# A nanobody against the effector binding domain of a bacterial transcription activator

The target, an effector binding domain from Actinomycetota: MHPPELVEIDPQHAITVRGDVPPDDLAAFFGPALSTAAAAAATAGVELAGPPFGYYAEMSAETVVVEAGFPVAEAVADLGDAHPLVLPGGRAVQTVHEGSYDTLQQTYAALEAWMAERGLHPASGPWEVYLTDPGTEPDPGRWQTRVVWPVG

The starting nanobody: QVQLQESGGGLVQAGGSLRLSCAASGQNVKNMLMGWFRQAPGKEREFVALISGFDGSTYYADSVQGRFTISRDNAETTVYLQMNSLKPEDTAVYYCAALNPFDVGRGRNYYYWGQGTQVTVSS

Folding the sequences together gives this model.
């Protein structure tokens, strides 16, 4: 992973679909969810403002609660399963994870240690910004995922 | 990496019908969110219709609901817009649009765009 940074971020409007799915079903959830979120933005006449992301509100062995969607420049009305969300602003720790998704736990462990050393504590769940498309980058070692973790 | 080719535009009288086609080629075109936006002179580009490559879900602007039907030929990755009961306010350049939700067309407003086809509805 890239060296972690403590940054100040602005609140970010987003349009997302909430999933409450078993961990093994996450990959199958994202495609339809992201398509639905993008369609909601299009219906509202609002442009997408960046790459897709997943915001992980809760995680357990049985279930992951995730908001999958896109940042947008302004609030977008509900459409079907898509709804507006504001990603929190304020202080956050961020890094870029290089590699496959199954090595993300190593990045999260390093971030937690980095925060603990500095007296920082998670304020909410993290979100992952997916900077590379697995469908057009076949080498998982070249995938890049930005991790943003609000702190208090 | 995605190319879009529209066809089917033209001049039609109010109440008439037209069918637009958009052929997509390139990587990962089967899973794309595809459809049309339109732009009349002096107006912003606006959403018309979209169809999901994942589950076939369709989305329509309120102004075209019930008059336009979007559909997809999965074998050819071609998307069609059947436009019925056309009105003068439907006059615009219609752009085919496509979004791969995992590759948002980096540096290009996240959609791939066709060149556009003119639809003119006379009263």
């Amino acid at each position: 992973m890239h060296p972690p940074e403590l940054v100040e971020i602005d609140p970010q409007h987003a349009i997302t679909v909430r999933g409450d799915v078993p961990p093994d079903d996450l990959a199958a959830f994202f495609g339809p969810a992201l398509s639905t979120a993008a369609a909601a933005a299009a219906t509202a006449g609002v442009e997408l403002a960046g790459p897709p992301f997943g915001y992980y509100a809760e995680m357990s062995a049985e279930t992951v609660v995730v908001e999958a969607g896109f940042p947008v420049a302004e609030a977008v009305a509900d459409l079907g399963d898509a709804h507006p969300l504001v990603l929190p602003g304020g202080r956050a720790v961020q890094t870029v994870h290089e590699g496959s998704y199954d090595t993300l736990q190593q990045t999260y462990a390093a971030l937690e240690a980095w925060m603990a050393e500095r007296g920082l504590h998670p304020a909410s769940g993290p979100w992952e910004v997916y900077l590379t498309d697995p469908g057009t980058e076949p080498d998982p070692g070249r995938w890049q995922t930005r991790v943003v973790w609000p702190v208090g | 990496q995605v190319q879009l080719q529209e066809s089917g535009g033209g001049l039609v009288q109010a109440g008439g019908s037209l069918r637009l086609s958009c052929a997509a080629s390139g990587q990962n075109v089967k899973n794309m969110l595809m459809g049309w936006f339109r732009q009349a002179p002096g107006k912003e580009r606006e959403f018309v219709a979209l169809i999901s490559g994942f589950d076939g879900s369709t989305y329509y602007a309120d102004s075209v609901q019930g008059r336009f039907t979007i559909s997809r030929d999965n074998a050819e990755t071609t998307v069609y817009l059947q436009m019925n009961s056309l009105k003068p306010e439907d006059t615009a350049v219609y752009y085919c649009a496509a979004l791969n939700p995992f590759d948002v067309g980096r540096g290009r407003n996240y959609y791939y765009w066709g060149q556009g086809t003119q639809v003119t509805v006379s009263s």

The site combined a helical face, spanning target F30 to T43, with nearby loops and the strand residue F70. Binder L33, F47, L50, F54 and Y59 lay along the helical face, while CDR3 reached target L34, F70 and D133. Numbering is sequential along each chain and follows no antibody scheme. All structures and effects on binding described here were computed, not measured in a laboratory.

## The CDR2 and CDR3 contacts

Round 1 changed F to E at position 54 and V to I at position 104, and the variant was predicted to bind much more weakly. F54 had covered target G31 and P32, whereas E54 reached only G31. I104 met target P51 in place of P52 and F70. Losing a ring against proline may have mattered, but the substitutions were not separated.

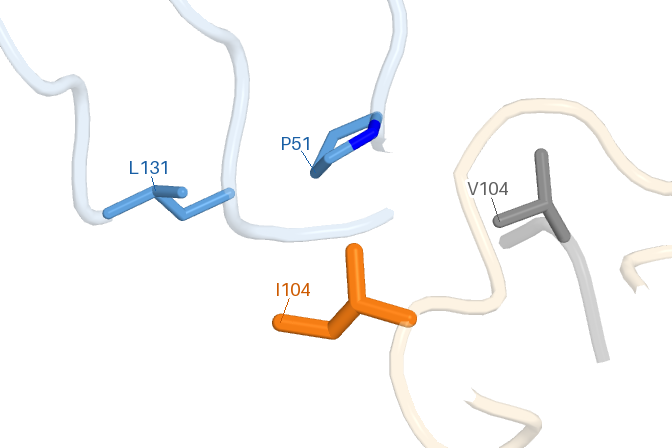
V to I at position 104 near target P51 and L131, with the old binder laid onto the new pose (old side chain gray, new orange, target blue). These views use one predicted model apiece and draw its polar contacts as dashes; the text goes by what most predictions agree on, which may be fewer bonds.

In round 2, L to Q at position 50 with F to L at position 102 was expected to reduce affinity sharply. No reliable pose emerged. L50 had touched target A39, and F102 had spanned target F30, G31, L34 and D133, so both substitutions removed nonpolar surface from the interface.

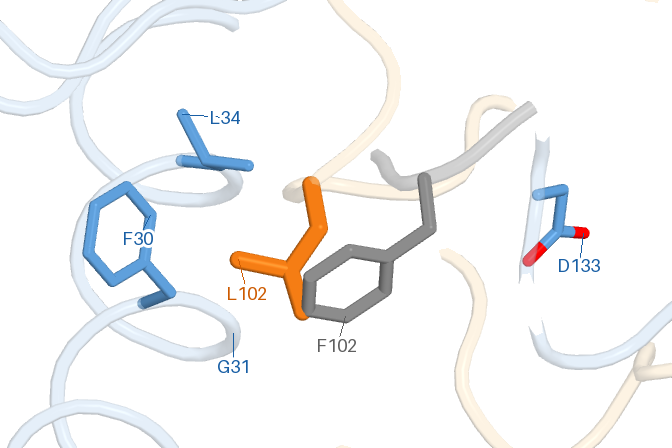
F to L at position 102, overlaid on the earlier pose beside target F30, G31, L34 and D133.

Round 3 tried Y to L at position 59 alone, and predicted binding was far weaker. The tyrosine had rested against target A39 and L79, and the variant could not be placed with confidence. Leucine is hydrophobic too, so reach or flatness was probably what it lacked.

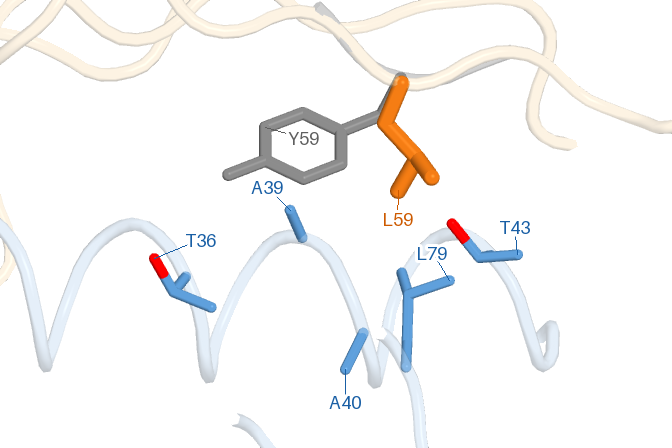
Y to L at position 59, overlaid on the earlier pose near target T36, A39 and L79.

Round 4 paired D to F at position 103 with Y to D at position 110, which was expected to enhance affinity. F103 still touched target D133, without the like-charge pairing of D103. D110 made no stable contact where Y110 had lain along target L48, A49 and G50. Relief of repulsion was one possible explanation, though neither substitution was isolated. This variant became the current lead.

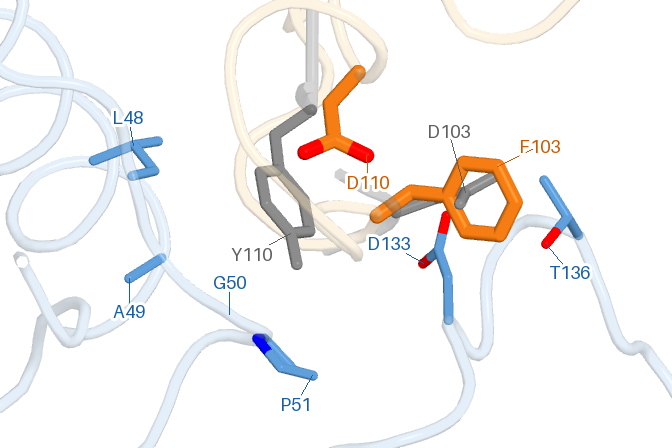
D to F at position 103 and Y to D at position 110, with target L48 to P51, D133 and T136.

## The helical face and the base of CDR3

With K replacing L at position 33, the round 5 variant was predicted to bind far more weakly. L33 had sat against target A38 and A39, and its replacement left the pose uncertain. Alanines offer a buried charge no partner, which probably disfavored lysine.

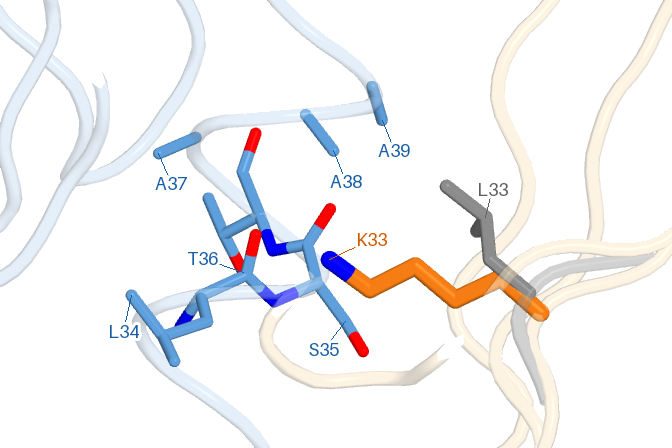
L to K at position 33, overlaid on the earlier pose beside target L34 to A39.

Round 6 combined S to T at position 52 with L to W at position 99, and expected affinity fell steeply. S52 had only grazed target S35, as L99 had target A38 and L48. No dependable pose was found, perhaps because one or both larger side chains lacked room.

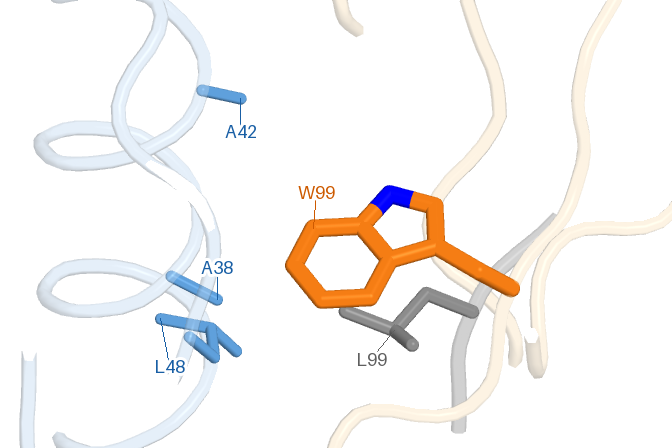
L to W at position 99, with target A38, A42 and L48.

In round 7, F to L at position 54 and P to V at position 101 were expected to reduce affinity greatly. L54 kept target G31 but lost P32, while V101 kept target L34 and added F70. Binder L33 slid from target A38 and A39 to S35, and Y59 exchanged target L79 for T36. The substitutions seemed to have shifted the fit along the helix.

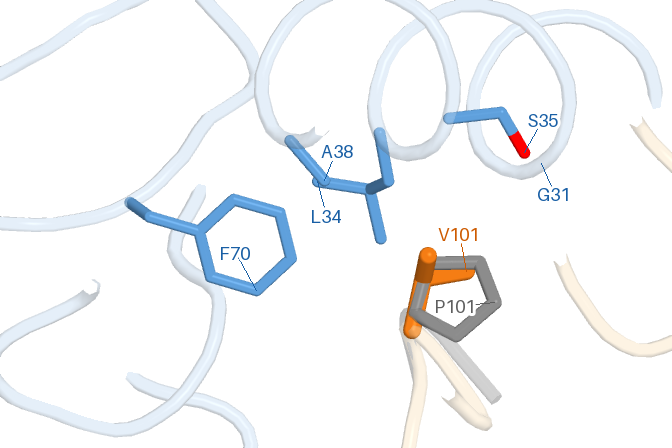
P to V at position 101, with target G31, L34, S35, A38 and F70.

Round 8 changed P to K at position 101 and G to Y at position 105, giving much weaker predicted binding. The complex could not be modelled reliably. P101 had contacted target L34, and G105 had brushed target G50 and P51. Proline and glycine both shape loops, so distortion of CDR3 was plausible, as was the cost of added charge or bulk.

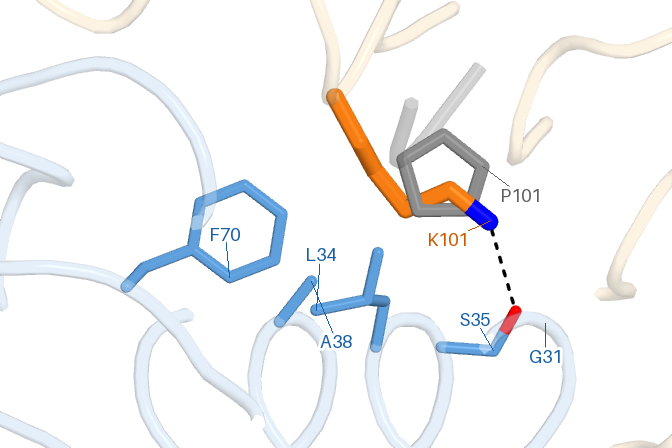
P to K at position 101, with target L34, F70 and neighboring residues.

## The patch around target T36, A39 and L79

Round 9 made a single substitution, Y to Q at position 59, and was predicted to bind more weakly. In the current lead, Y59 hydrogen-bonded to target T36 and touched A39 and L79. Q59 retained only L79, and binder L33 also lost target A39. A flexible amide apparently covered this patch less well than a ring.

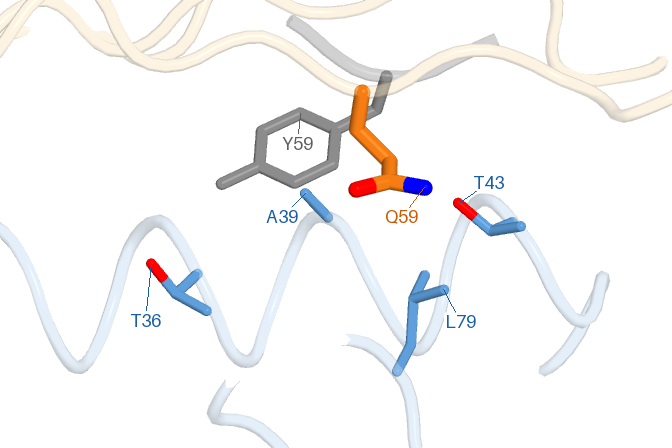
Y to Q at position 59, with target T36, A39, T43 and L79.

Round 10 joined Y to F at position 59 with N to D at position 109, and the variant was predicted to bind more tightly. F59 lay against target T36 and A39 without the hydrogen bond, so the hydroxyl appeared dispensable. Neither residue at position 109 made a lasting contact, and binder F103 drew back from target D133. The credit could not be divided, and both substitutions entered the current lead.

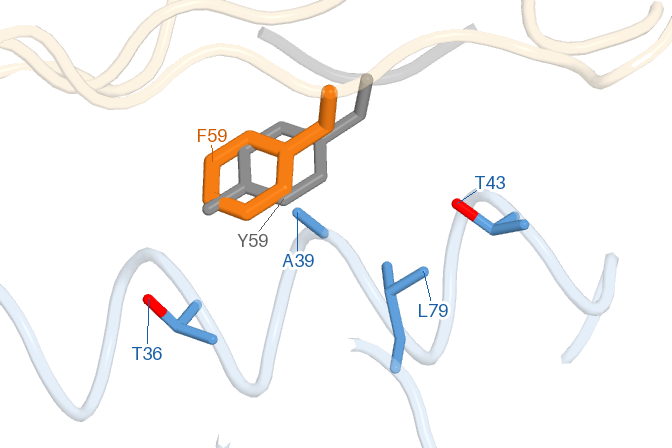
Y to F at position 59, with target T36, A39, T43 and L79.

## The helix and its flanking loops

In round 11, L to I at position 33 was expected to reduce affinity markedly. I33 met target S35 instead of A38 and A39, and binder F102 lost target F30 and G31. Binder Q27 and N28 gained contact with target T136, and N28 hydrogen-bonded to target D133, evidently without compensating. Branching closer to the backbone seemed enough to displace the nanobody.

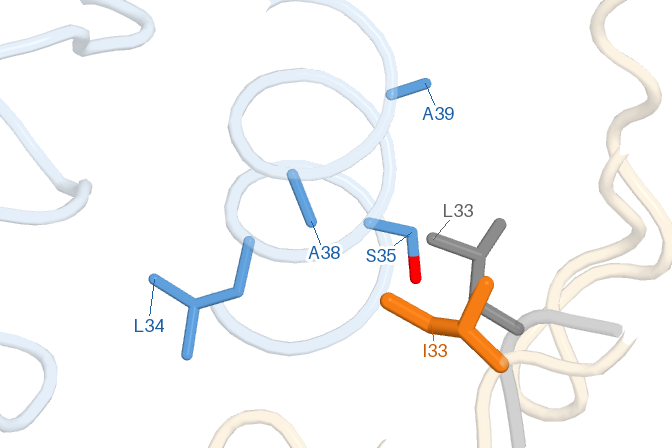
L to I at position 33, with target L34, S35, A38 and A39.

Round 12 brought L to R at position 33 and S to G at position 52, and predicted binding weakened drastically. No trustworthy pose remained. Arginine put a charge opposite target A38 and A39, echoing round 5, although removing the side chain near target S35 may also have contributed.

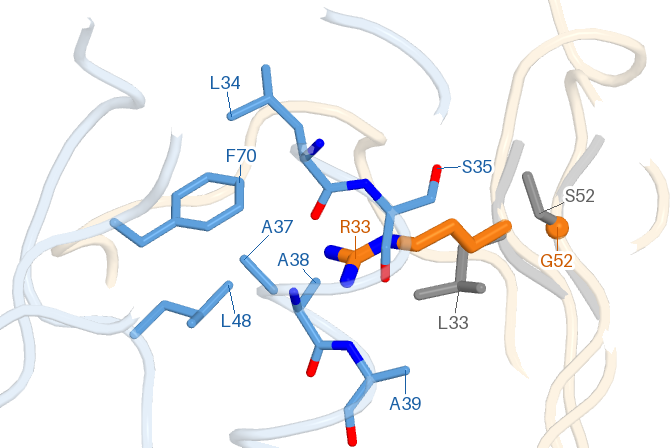
L to R at position 33 and S to G at position 52, overlaid on the earlier pose near target S35, A38 and A39.

F to L at position 59 and G to V at position 105, in round 13, were expected to lower affinity substantially. The variant's placement was uncertain. It lacked the ring against target T36 and A39, and carried extra bulk near target G50 and P51. Round 3 suggested that the leucine alone could have sufficed.

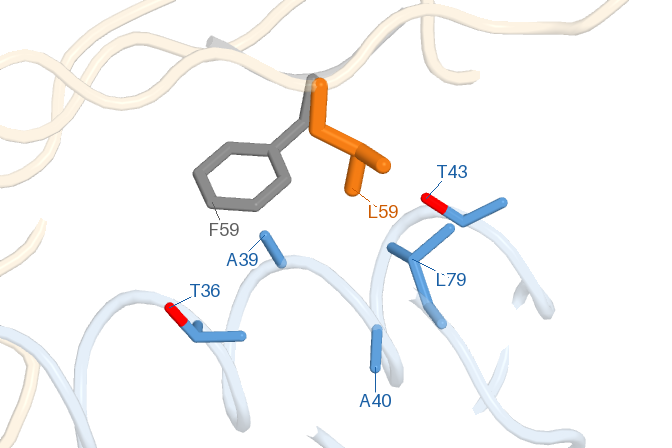
F to L at position 59, overlaid on the earlier pose near target T36, A39 and L79.

Round 14 changed D to Y at position 55 and F to D at position 102, and was predicted to bind much more weakly. D55 had touched target P32, but the variant gave no credible pose. Aspartate at position 102 would have put a negative charge beside target D133 and uncovered target F30 and L34, a likely but unisolated cause.

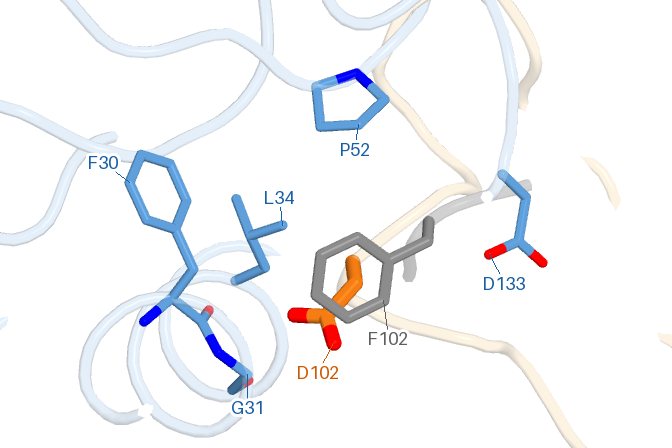
F to D at position 102, overlaid on the earlier pose near target F30, L34 and D133.

Round 15 coupled F to L at position 59 with L to K at position 99, for a large drop in expected affinity. The pose was unresolved. Besides the loss of the ring at target T36 and A39, a charge now occupied a position bordering the nonpolar target A38 and L48.

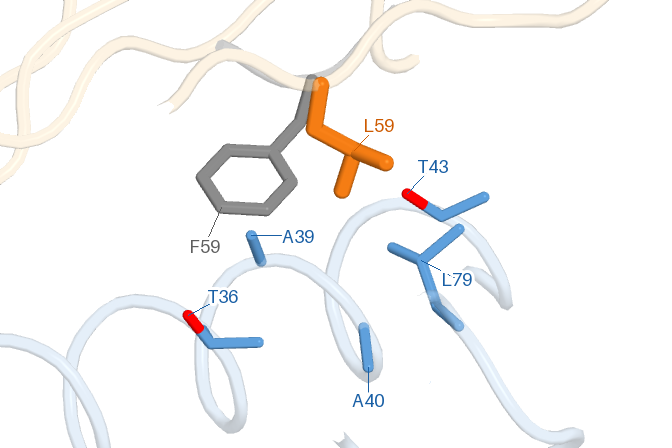
F to L at position 59, overlaid on the earlier pose beside target T36, A39, A40, T43 and L79.

In round 16, F to M at position 59 with D to G at position 110 was predicted to weaken binding greatly. M59 held target A39 but not T36, and G110 lost the faint contact of D110 with target L48. Binder F47, P101 and F102 lost target A42, L34 and F30 respectively. P101 moved to target F70 and binder N28 gained target D133 and T136, a drift partly resembling round 11.

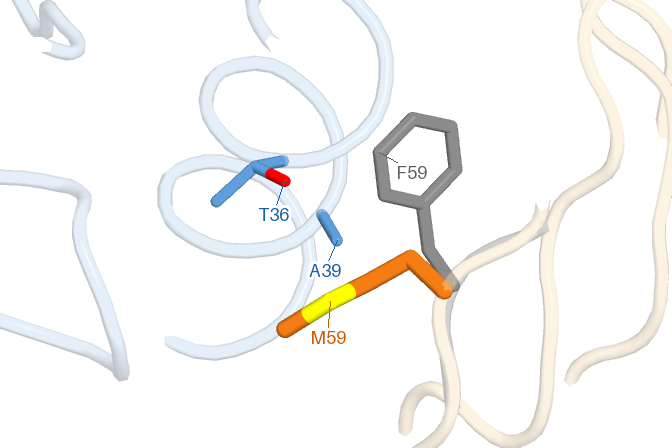
F to M at position 59 near target T36 and A39, with the old binder laid onto the new pose.

Round 17 tried L to V at position 33 and D to T at position 110, and was expected to reduce affinity severely. There was no convincing pose to inspect. Valine branches like isoleucine and is shorter, so it may have missed target A38 and A39. The effect of threonine near target L48 remained unknown.

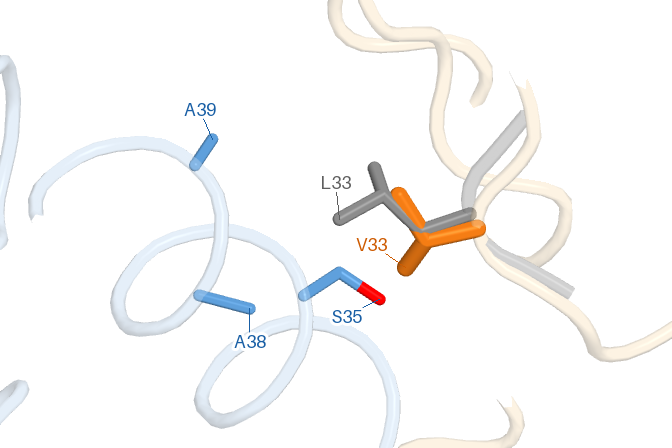
L to V at position 33, with target S35, A38 and A39.

Round 18 changed F to D at position 103, restoring the starting residue, and was expected to enhance affinity. F103 had only skimmed target D133 and T136, and D103 just skimmed D133, so the contacts did not explain the gain. This variant became the current lead. It hinted that round 4 owed more to position 110 than to charge relief, though the background had since changed.

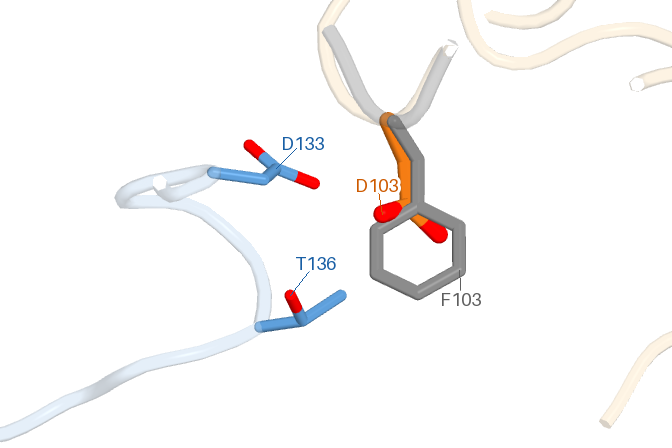
F to D at position 103, with target D133 and T136.

## The interface as a whole

The round 18 design was the best overall, predicted to bind far more tightly than the start and with a confidently modelled interface. It carried Y to F at position 59, N to D at position 109 and Y to D at position 110.

Its sequence: QVQLQESGGGLVQAGGSLRLSCAASGQNVKNMLMGWFRQAPGKEREFVALISGFDGSTFYADSVQGRFTISRDNAETTVYLQMNSLKPEDTAVYYCAALNPFDVGRGRDDYYWGQGTQVTVSS

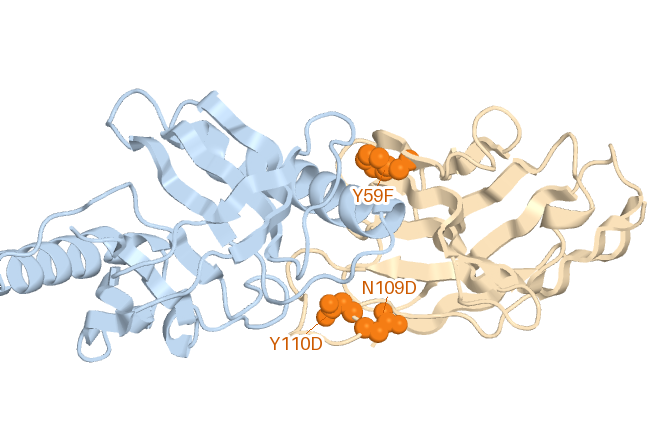
The final complex, with the target pale blue, the binder pale orange and side chains differing from the start as orange spheres.

The predictions favored close nonpolar coverage of the helical face. The clearest preferences were for binder L33 against target A38 and A39, and an aromatic ring at position 59 over target T36, A39 and L79. Binder F47, L50, F54, P101, F102 and V104 completed that surface, although none was varied alone. Binder N28 and N100, never varied, supplied hydrogen bonds to the backbone of target G135 and to target D133.

At the edge, the predictions favored aspartate over phenylalanine at position 103, and accommodated aspartates at 109 and 110 with little or no target contact. They disfavored charge or branching near the backbone at position 33, and nonaromatic residues at 59. On the weaker evidence of paired substitutions, they also argued against removing the rings at 54 and 102, replacing P101 or L99, and enlarging G105.